# Mutating a minibinder against NADH-quinone oxidoreductase subunit C

The binder covers a surface of NADH-quinone oxidoreductase subunit C made up of a patch of β-strands, a helical stretch and a long run of loops, where aromatic and aliphatic side chains lie among charged ones.

Target sequence: MKNLDFIPVSRRIIERFGEGSVAADDKRLMVHREHLADIALFLKEDPDLSLDYLNSITGIDHKTHFTVVYHLTSLAKKHRLTFRTDLDDRNTPSLPSVTSVWRGADFQEREIFDLMGIEFTGHPNLKRIFLWEGFPGYPLRKDWVNRDA

The starting 92-residue minibinder: MTKKEFIEILKSGKYNKYIKGDEEVSKEDKIKIVIIIIKHGKEEHLKKIYKKMKEEYGKGGIFDYLFEVKELYEKLKDKLDFTLDELLEELN

Here is the predicted structure of the unmutated complex.
């Protein structure tokens, strides 16, 4: 299965959504969070990209900001794309949900919310999935302190 | 069995298949997540979500690893020389 090159994909995104919607180099494709939902729908529906399967969503805490990584596959075209989005706000971090594009995002967005504290605007049932409702904080964050010890 | 030996088991053999495909999160961080969930999670709730996830998507995701690790921990816990809290400190 082939990995798509980021720069050609970014050019197609820019044609539709403008220069500020995405940035790319040979190593990564960075989607601006304000365009995430529209770009996600484009990536799924474009007949040449056809990224109809969400493999996983991964949250990363860099201490200064968060990155959320989306791993996609086209089952029909036999290719993959990974894109990222950055979040500068550690207090109320949020992204648009992509559950309207890929149903597979449902539990994965809840996982990231539960463990990292990133909200997904428009998710139909954004609640903790692993941890109990009153659990203190978000244990995948780099600054989390285990207070039970 | 020591903390380091237990961690190495979780990174190898049949357990490695659950964590090897994601370069964005270290294997140690994935183990940490699972141990936190084992310590704090409510088993009946986790089983309900796991069943729903398998029905909706045909796969269990991190729940497959979680339940394999939990099973191993339960089988070995009388032979372990550490607590879950001590294991979490090792993984920090």
């Amino acid at each position: 299965m082939k990995n798509l090159d980021f720069i050609p994909v970014s050019r197609r995104i820019i044609e539709r959504f403008g220069e500020g919607s995405v940035a790319a180099d040979d190593k990564r494709l960075m989607v601006h969070r304000e365009h995430l939902a529209d770009i996600a729908l484009f990536l799924k529906e474009d007949p040449d990209l056809s990224l109809d399967y969400l493999n996983s969503i991964t949250g990363i805490d860099h201490k200064t900001h968060f990155t959320v990584v989306y791993h996609l596959t086209s089952l029909a075209k036999k290719h993959r794309l990974t894109f990222r989005t950055d979040l500068d706000d550690r207090n109320t971090p949020s992204l648009p949900s992509v559950t309207s594009v890929w149903r597979g995002a449902d539990f994965q967005e809840r996982e990231i919310f539960d463990l990292m504290g990133i909200e997904f605007t428009g998710h139909p049932n954004l609640k903790r999935i692993f941890l109990w409702e009153g659990f203190p904080g978000y244990p995948l964050r780099k600054d989390w302190v285990n207070r039970d010890a | 069995m020591t903390k380091k030996e237990f961690i190495e088991i979780l990174k190898s053999g049949k357990y490695n298949k659950y964590i090897k495909g994601d370069e964005e999160v270290s294997k140690e961080d994935k183990i940490k997540i699972v141990i936190i969930i084992i310590k704090h999670g409510k088993e009946e709730h986790l089983k309900k979500i796991y069943k729903k996830m398998k029905e909706e998507y045909g796969k269990g995701g991190i729940f497959d690893y979680l339940f394999e690790v939990k099973e191993l921990y339960e089988k070995l816990k009388d032979k372990l020389d550490f607590t879950l809290d001590e294991l979490l400190e090792e993984l920090n």

All structures and binding changes described here are computational predictions, not laboratory observations. Each step mutates the template, meaning the best design so far, and is judged against it.

## Step 1: Y57M

Suppose Y57M is introduced into the binder. What happens to its binding?

Result: Probably little change, so the template stays. On binder helix 4, Y57 lies against target G104 and F107. Methionine keeps only F107, which binder E56 now also touches, while binder I33 loses target L115. A flexible hydrophobic chain seems an adequate substitute for the ring here.

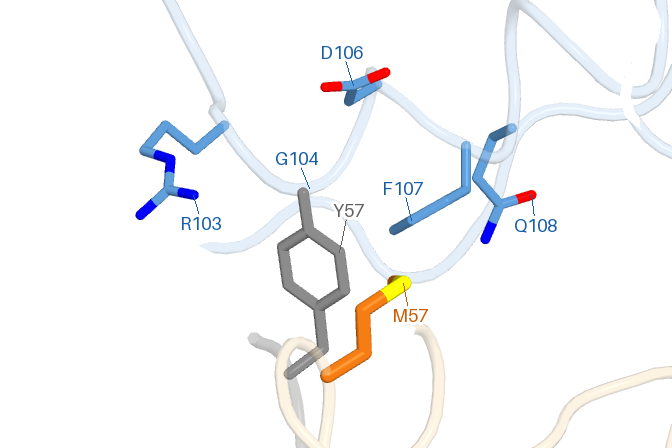
Y57M near target R103, G104, D106, F107 and Q108, with the old side chain gray, the new one orange and target residues blue. The close-ups each come from a single predicted structure, whose polar contacts are dashed; some don't hold up in repeat predictions, and the text doesn't count them.

## Step 2: G41M and K59L

Would G41M with K59L compromise the binder's hold on the target?

Result: Yes, likely severely, and both are dropped. In the template, these loop residues only graze the target, G41 at F130 and K59 at Y53 and N55. The variant cannot be placed reliably, so its contacts offer no explanation. The loop may need glycine's backbone freedom, but either mutation could be responsible.

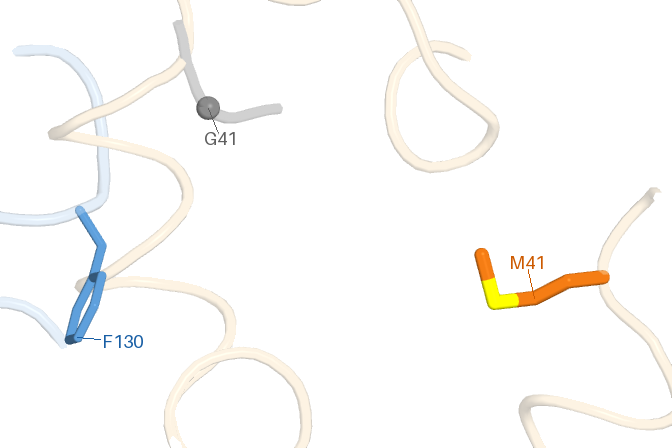
G41M, overlaid on the template's pose, beside target F130.

## Step 3: I49Y

How would you characterise the binding outcome of I49Y?

Result: Improved predicted binding, and the variant becomes the template. On helix 4, I49 touches target I129. Tyrosine keeps that contact, reaches target F107 and R110, and hydrogen-bonds to R110. Binder H40 also gains a hydrogen bond to target N146. The longer, hydroxyl-tipped ring plausibly suits a site offering both nonpolar surface and a polar partner.

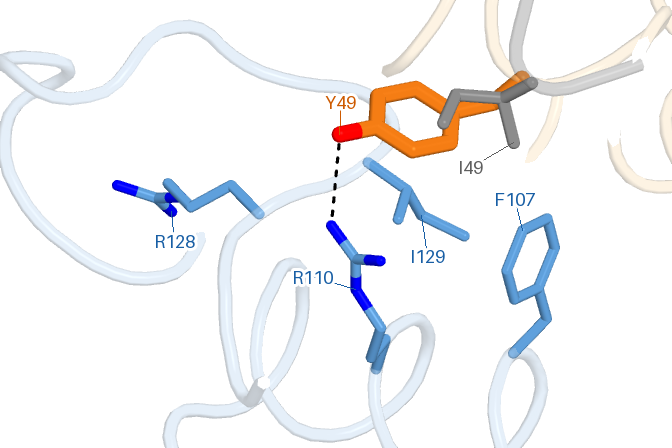
I49Y among target F107, R110, R128 and I129.

## Step 4: I37Y and K39Y

What would you expect if I37Y and K39Y were applied to the binder?

Result: Expect weaker binding; neither is kept. Both sit on helix 3. Y37 meets target F130 as isoleucine does, while Y39 gives up lysine's hydrogen bond to target N146 and merely brushes A149. Binder D29 and K32 gain contacts with the target's loops, but binder Y49 loses its bond to R110. The lost hydrogen bonds may outweigh the gains, though the mutations cannot be judged separately.

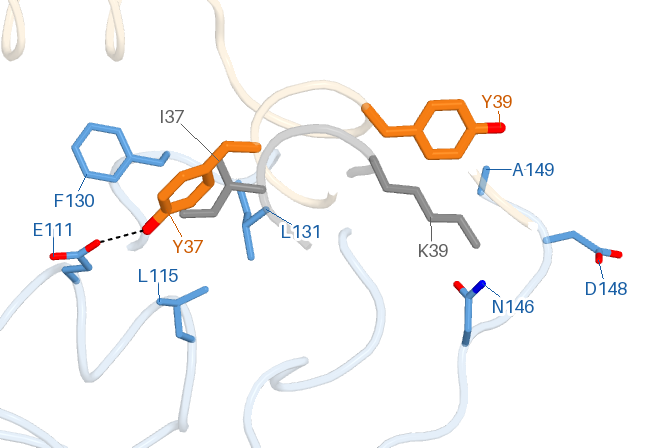
I37Y and K39Y with target residues including L115, F130, N146 and A149.

## Step 5: D22N and E56F

Does the variant with D22N and E56F represent an improvement in binding?

Result: Yes, a predicted improvement, and both enter the template. Binder loop residue D22 scarcely reaches target T58 and H71, whereas N22 hydrogen-bonds to T58. On helix 4, E56 forms a salt bridge with target R103 but sits near the negative D106. Phenylalanine instead rests against R103, D106 and F107. Binder Y57 gains a hydrogen bond to the target G104 backbone, and binder K52 leaves F107. Relieved repulsion, added packing and new hydrogen bonds could all contribute.

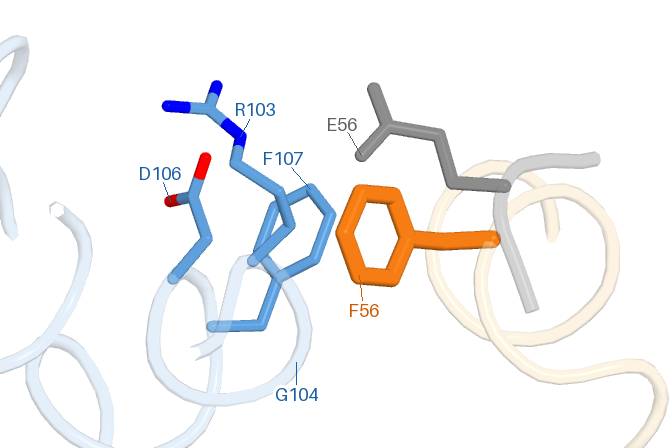
E56F beside target R103, G104, D106 and F107.

## Step 6: I36E

Suppose the binder receives I36E. How does its binding respond?

Result: It probably weakens, so I36 stays. This helix 3 isoleucine lies against target P139 and W144. Glutamate still touches P139 and hydrogen-bonds to W144, while binder H40 loses its bond to target N146. A carboxylate is costly to strip of water beside nonpolar rings, and the new bond and extra packing elsewhere apparently fail to repay that cost.

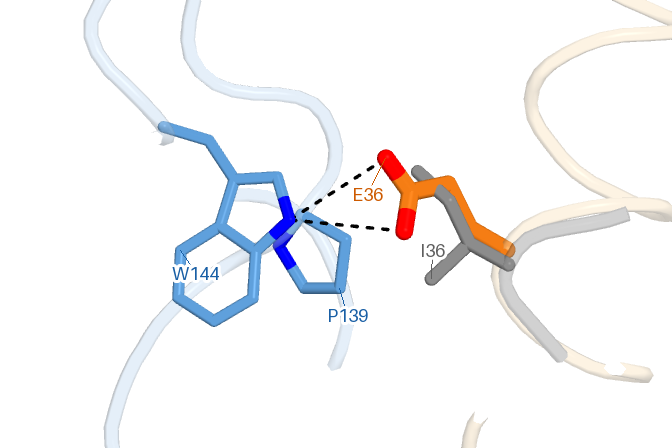
I36E next to target P139 and W144.

## Step 7: I33K

Is I33K likely to compromise the binder's hold?

Result: Unlikely; the hold probably tightens, and K33 is carried forward. On helix 3, I33 touches only target L140. Lysine retains L140, adds L115 and forms a salt bridge with target E111. Smaller contacts shift both ways elsewhere, including a new backbone hydrogen bond between binder K42 and target F130. Lysine seems to fit because its hydrocarbon stem covers the leucines while its charged tip finds an acid.

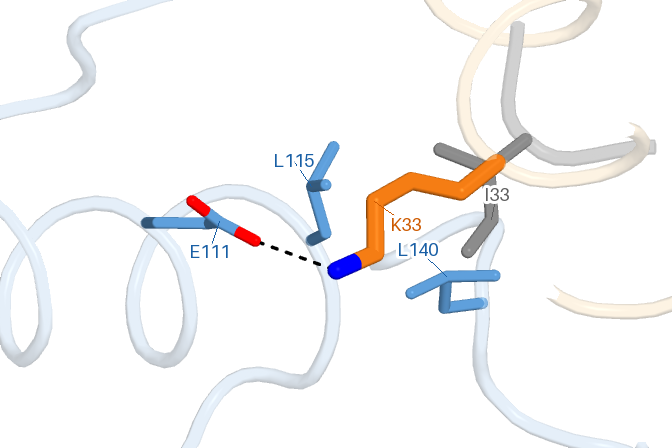
I33K with target E111, L115 and L140.

## Step 8: I37R and Y57W

How would you characterise binding after I37R and Y57W?

Result: Greatly impaired in the prediction, so the template stands. R37 keeps target F130 but trades L115 for a salt bridge with E111, already the partner of binder K33. W57 leaves target G104 and F107 for Y53, N55 and Q108, suggesting a shifted pose. Despite some new contacts, binder H45 and Y49 lose their hydrogen bonds to target L131 and R110. Either larger side chain might disturb the fit.

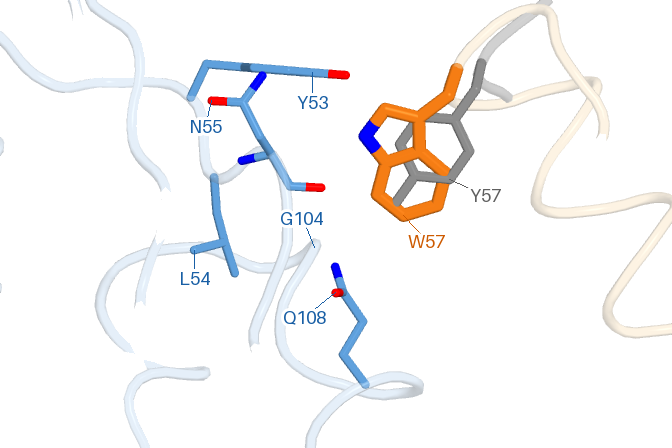
Y57W, with the template overlaid on the variant's pose, near target Y53, N55, G104 and Q108.

## Step 9: E24K and Y49L

What would you expect from E24K together with Y49L?

Result: Weaker binding is likely, and both are set aside. Binder loop residue E24 touches target V69 and pairs with R84; lysine loses both interactions and puts a positive charge beside that arginine. L49 contacts target I129 and F130 but lacks tyrosine's reach to F107 and R110. Both changes look unfavorable, though their shares are unknown.

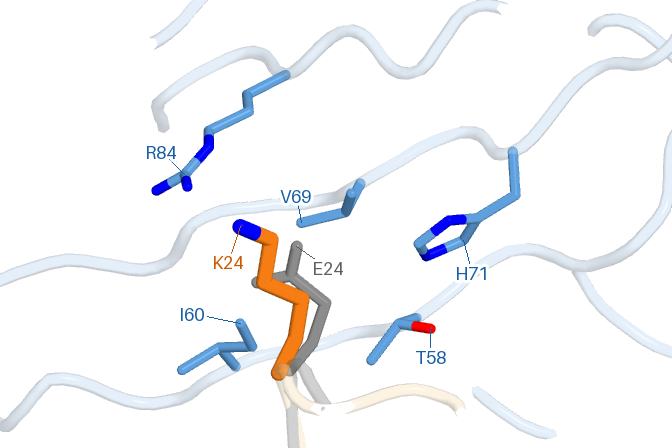
E24K facing target T58, I60, V69, H71 and R84.

## Step 10: F56K

Does F56K represent an improvement in binding?

Result: No, a predicted regression, and F56 remains. Phenylalanine lies against target R103 and D106. Lysine makes a backbone hydrogen bond with R103 and a salt bridge with D106, but the bonds from binder K42 to target F130 and binder Y57 to target G104 disappear. This site appears to value a ring's broad packing above a matched charge.

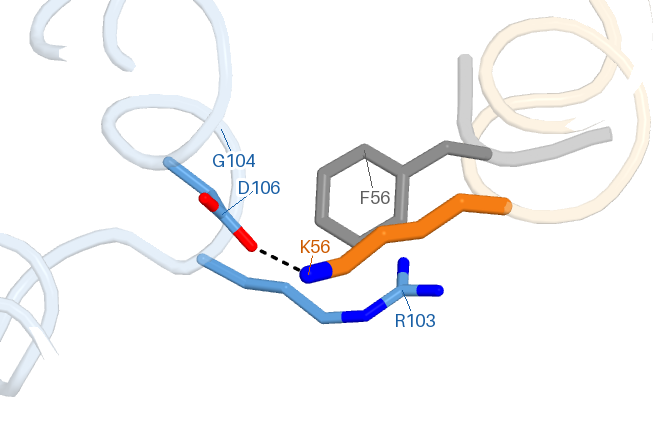
F56K beside target R103, G104 and D106.

## Step 11: H40F and K42D

Suppose H40F and K42D are introduced together. What happens to binding?

Result: It likely improves, and both join the template. On helix 3, H40 touches target F135, whereas phenylalanine spans F135, W144 and N146. In the adjoining loop, D42 preserves lysine's contact with target W132 and its backbone bond to F130. The wider aromatic contact makes F40 the more obvious contributor, but this step does not exclude an effect of the charge reversal.

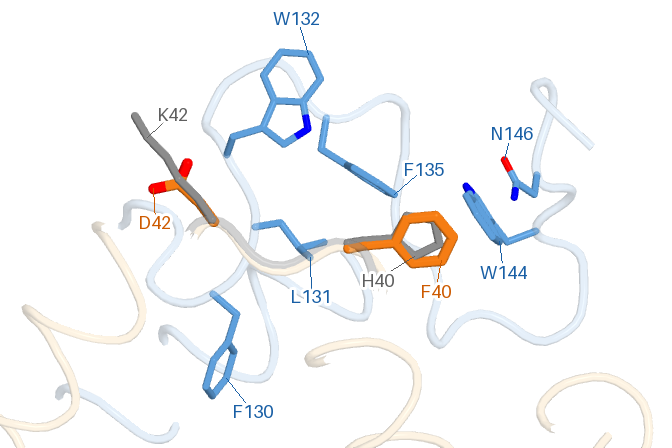
H40F and K42D with target F130, W132, F135, W144 and N146.

## Step 12: H45N

Would H45N loosen the binder's hold on the target?

Result: Unlikely; the hold probably stays about the same, and the template keeps H45. This helix 4 histidine lies along target R128, I129 and F130 and hydrogen-bonds to the L131 backbone. Asparagine retains just I129 and the hydrogen bond, suggesting that the ring's extra packing matters little.

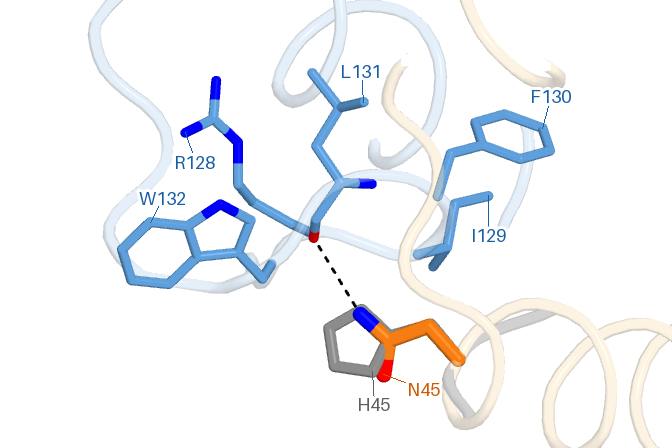
H45N alongside target R128, I129, F130, L131 and W132.

## Step 13: K33I and F40H

How would you characterise the outcome of K33I with F40H?

Result: Sharply impaired predicted binding, so K33 and F40 stay. Both mutations restore starting residues. I33 keeps target L140 but loses L115 and the E111 salt bridge. H40 still touches target F135 and W144 and hydrogen-bonds to N146, while binder I36, I37 and H45 each lose some packing. Step 7 suggests that removing lysine explains part of the drop; the share from position 40 is not isolated.

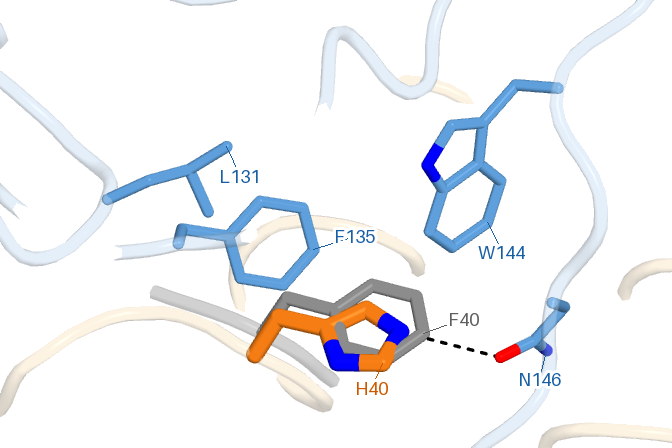
F40H among target L131, F135, W144 and N146.

## Step 14: M53F

What would you expect if M53F were applied to the binder?

Result: Expect roughly unchanged binding; M53 is retained. On helix 4, either side chain leans against target F107, with minor adjustments nearby. An aromatic pairing apparently adds little where methionine already supplies a hydrophobic contact.

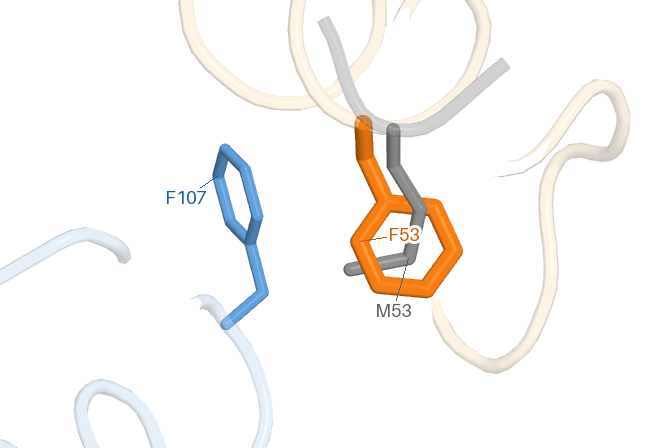
M53F next to target F107.

## Step 15: I36R

Is the I36R variant an improvement in binding?

Result: No, a large predicted regression, and it is discarded. Isoleucine covers target P139 and L140 in this template. Arginine replaces that packing with a hydrogen bond to the P139 backbone. Together with I36E, this suggests that the nonpolar patch disfavors a charge of either sign, even one that finds a hydrogen bond.

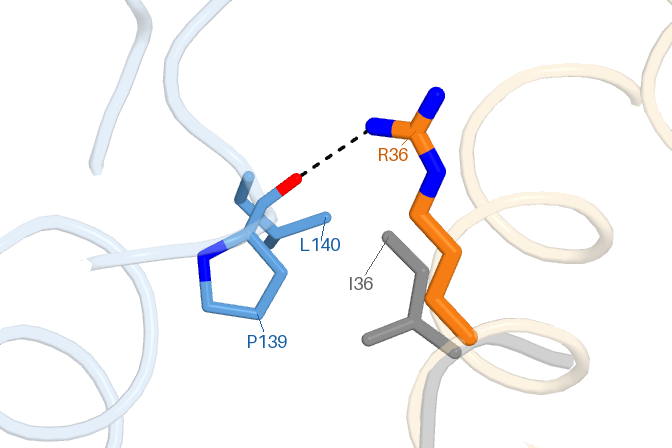
I36R beside target P139 and L140.

## Step 16: I36A

Suppose I36A is introduced. What becomes of binding?

Result: Probably very little changes, and the template stays. Alanine loses target P139 and only skims L140, but binder F40 now reaches P139 and binder K32 reaches L140. These neighbours may compensate. The setbacks with glutamate and arginine therefore seem to reflect their charge or length more than the absence of isoleucine.

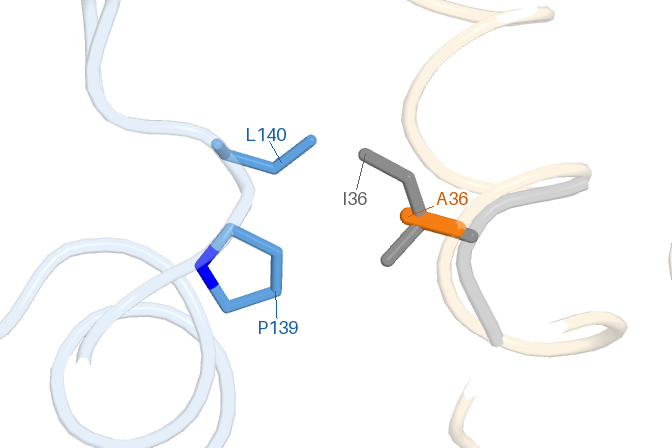
I36A beside target P139 and L140.

## The resulting design

The best design overall comes from step 11. It carries D22N, I33K, H40F, K42D, I49Y and E56F, has a confidently modelled interface, and is predicted to bind far better than the start.

Its sequence: MTKKEFIEILKSGKYNKYIKGNEEVSKEDKIKKVIIIIKFGDEEHLKKYYKKMKEFYGKGGIFDYLFEVKELYEKLKDKLDFTLDELLEELN

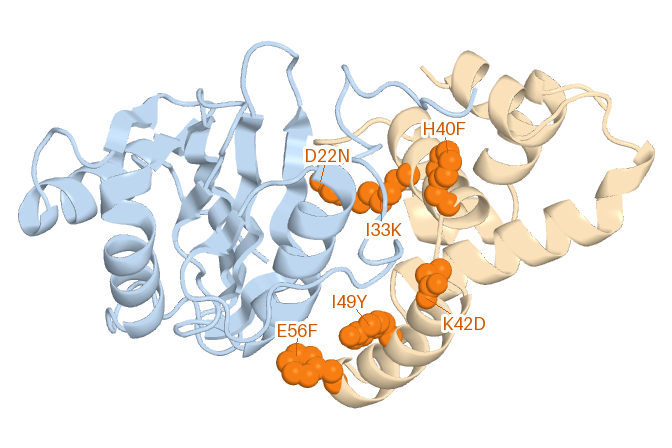
The whole final complex, with the target pale blue, the binder pale orange and side chains that differ from the start as orange spheres.

## What this target wants from a binder

The predictions favor side chains that combine packing with a well-placed polar group. The clearest cases are binder K33, crossing target L115 and L140 to reach E111, and binder Y49, spanning target F107 and I129 while bonding to R110. At binder position 56, phenylalanine is favored over lysine against target R103.

Paired mutations lend less certain support to binder F40 against target F135 and W144, binder N22 near target T58, and an acid at binder position 24 facing target R84. Binder I37, L46, I62 and F63 provide a hydrophobic surround for target F130.

The predictions leave room for asparagine at binder position 45, phenylalanine at 53, methionine at 57 and alanine at 36. They disfavor charge at 36 and, on paired evidence only, bulkier residues at 37 or the combined replacement of loop residues G41 and K59. A new salt bridge or hydrogen bond does not ensure stronger predicted binding when it displaces good packing.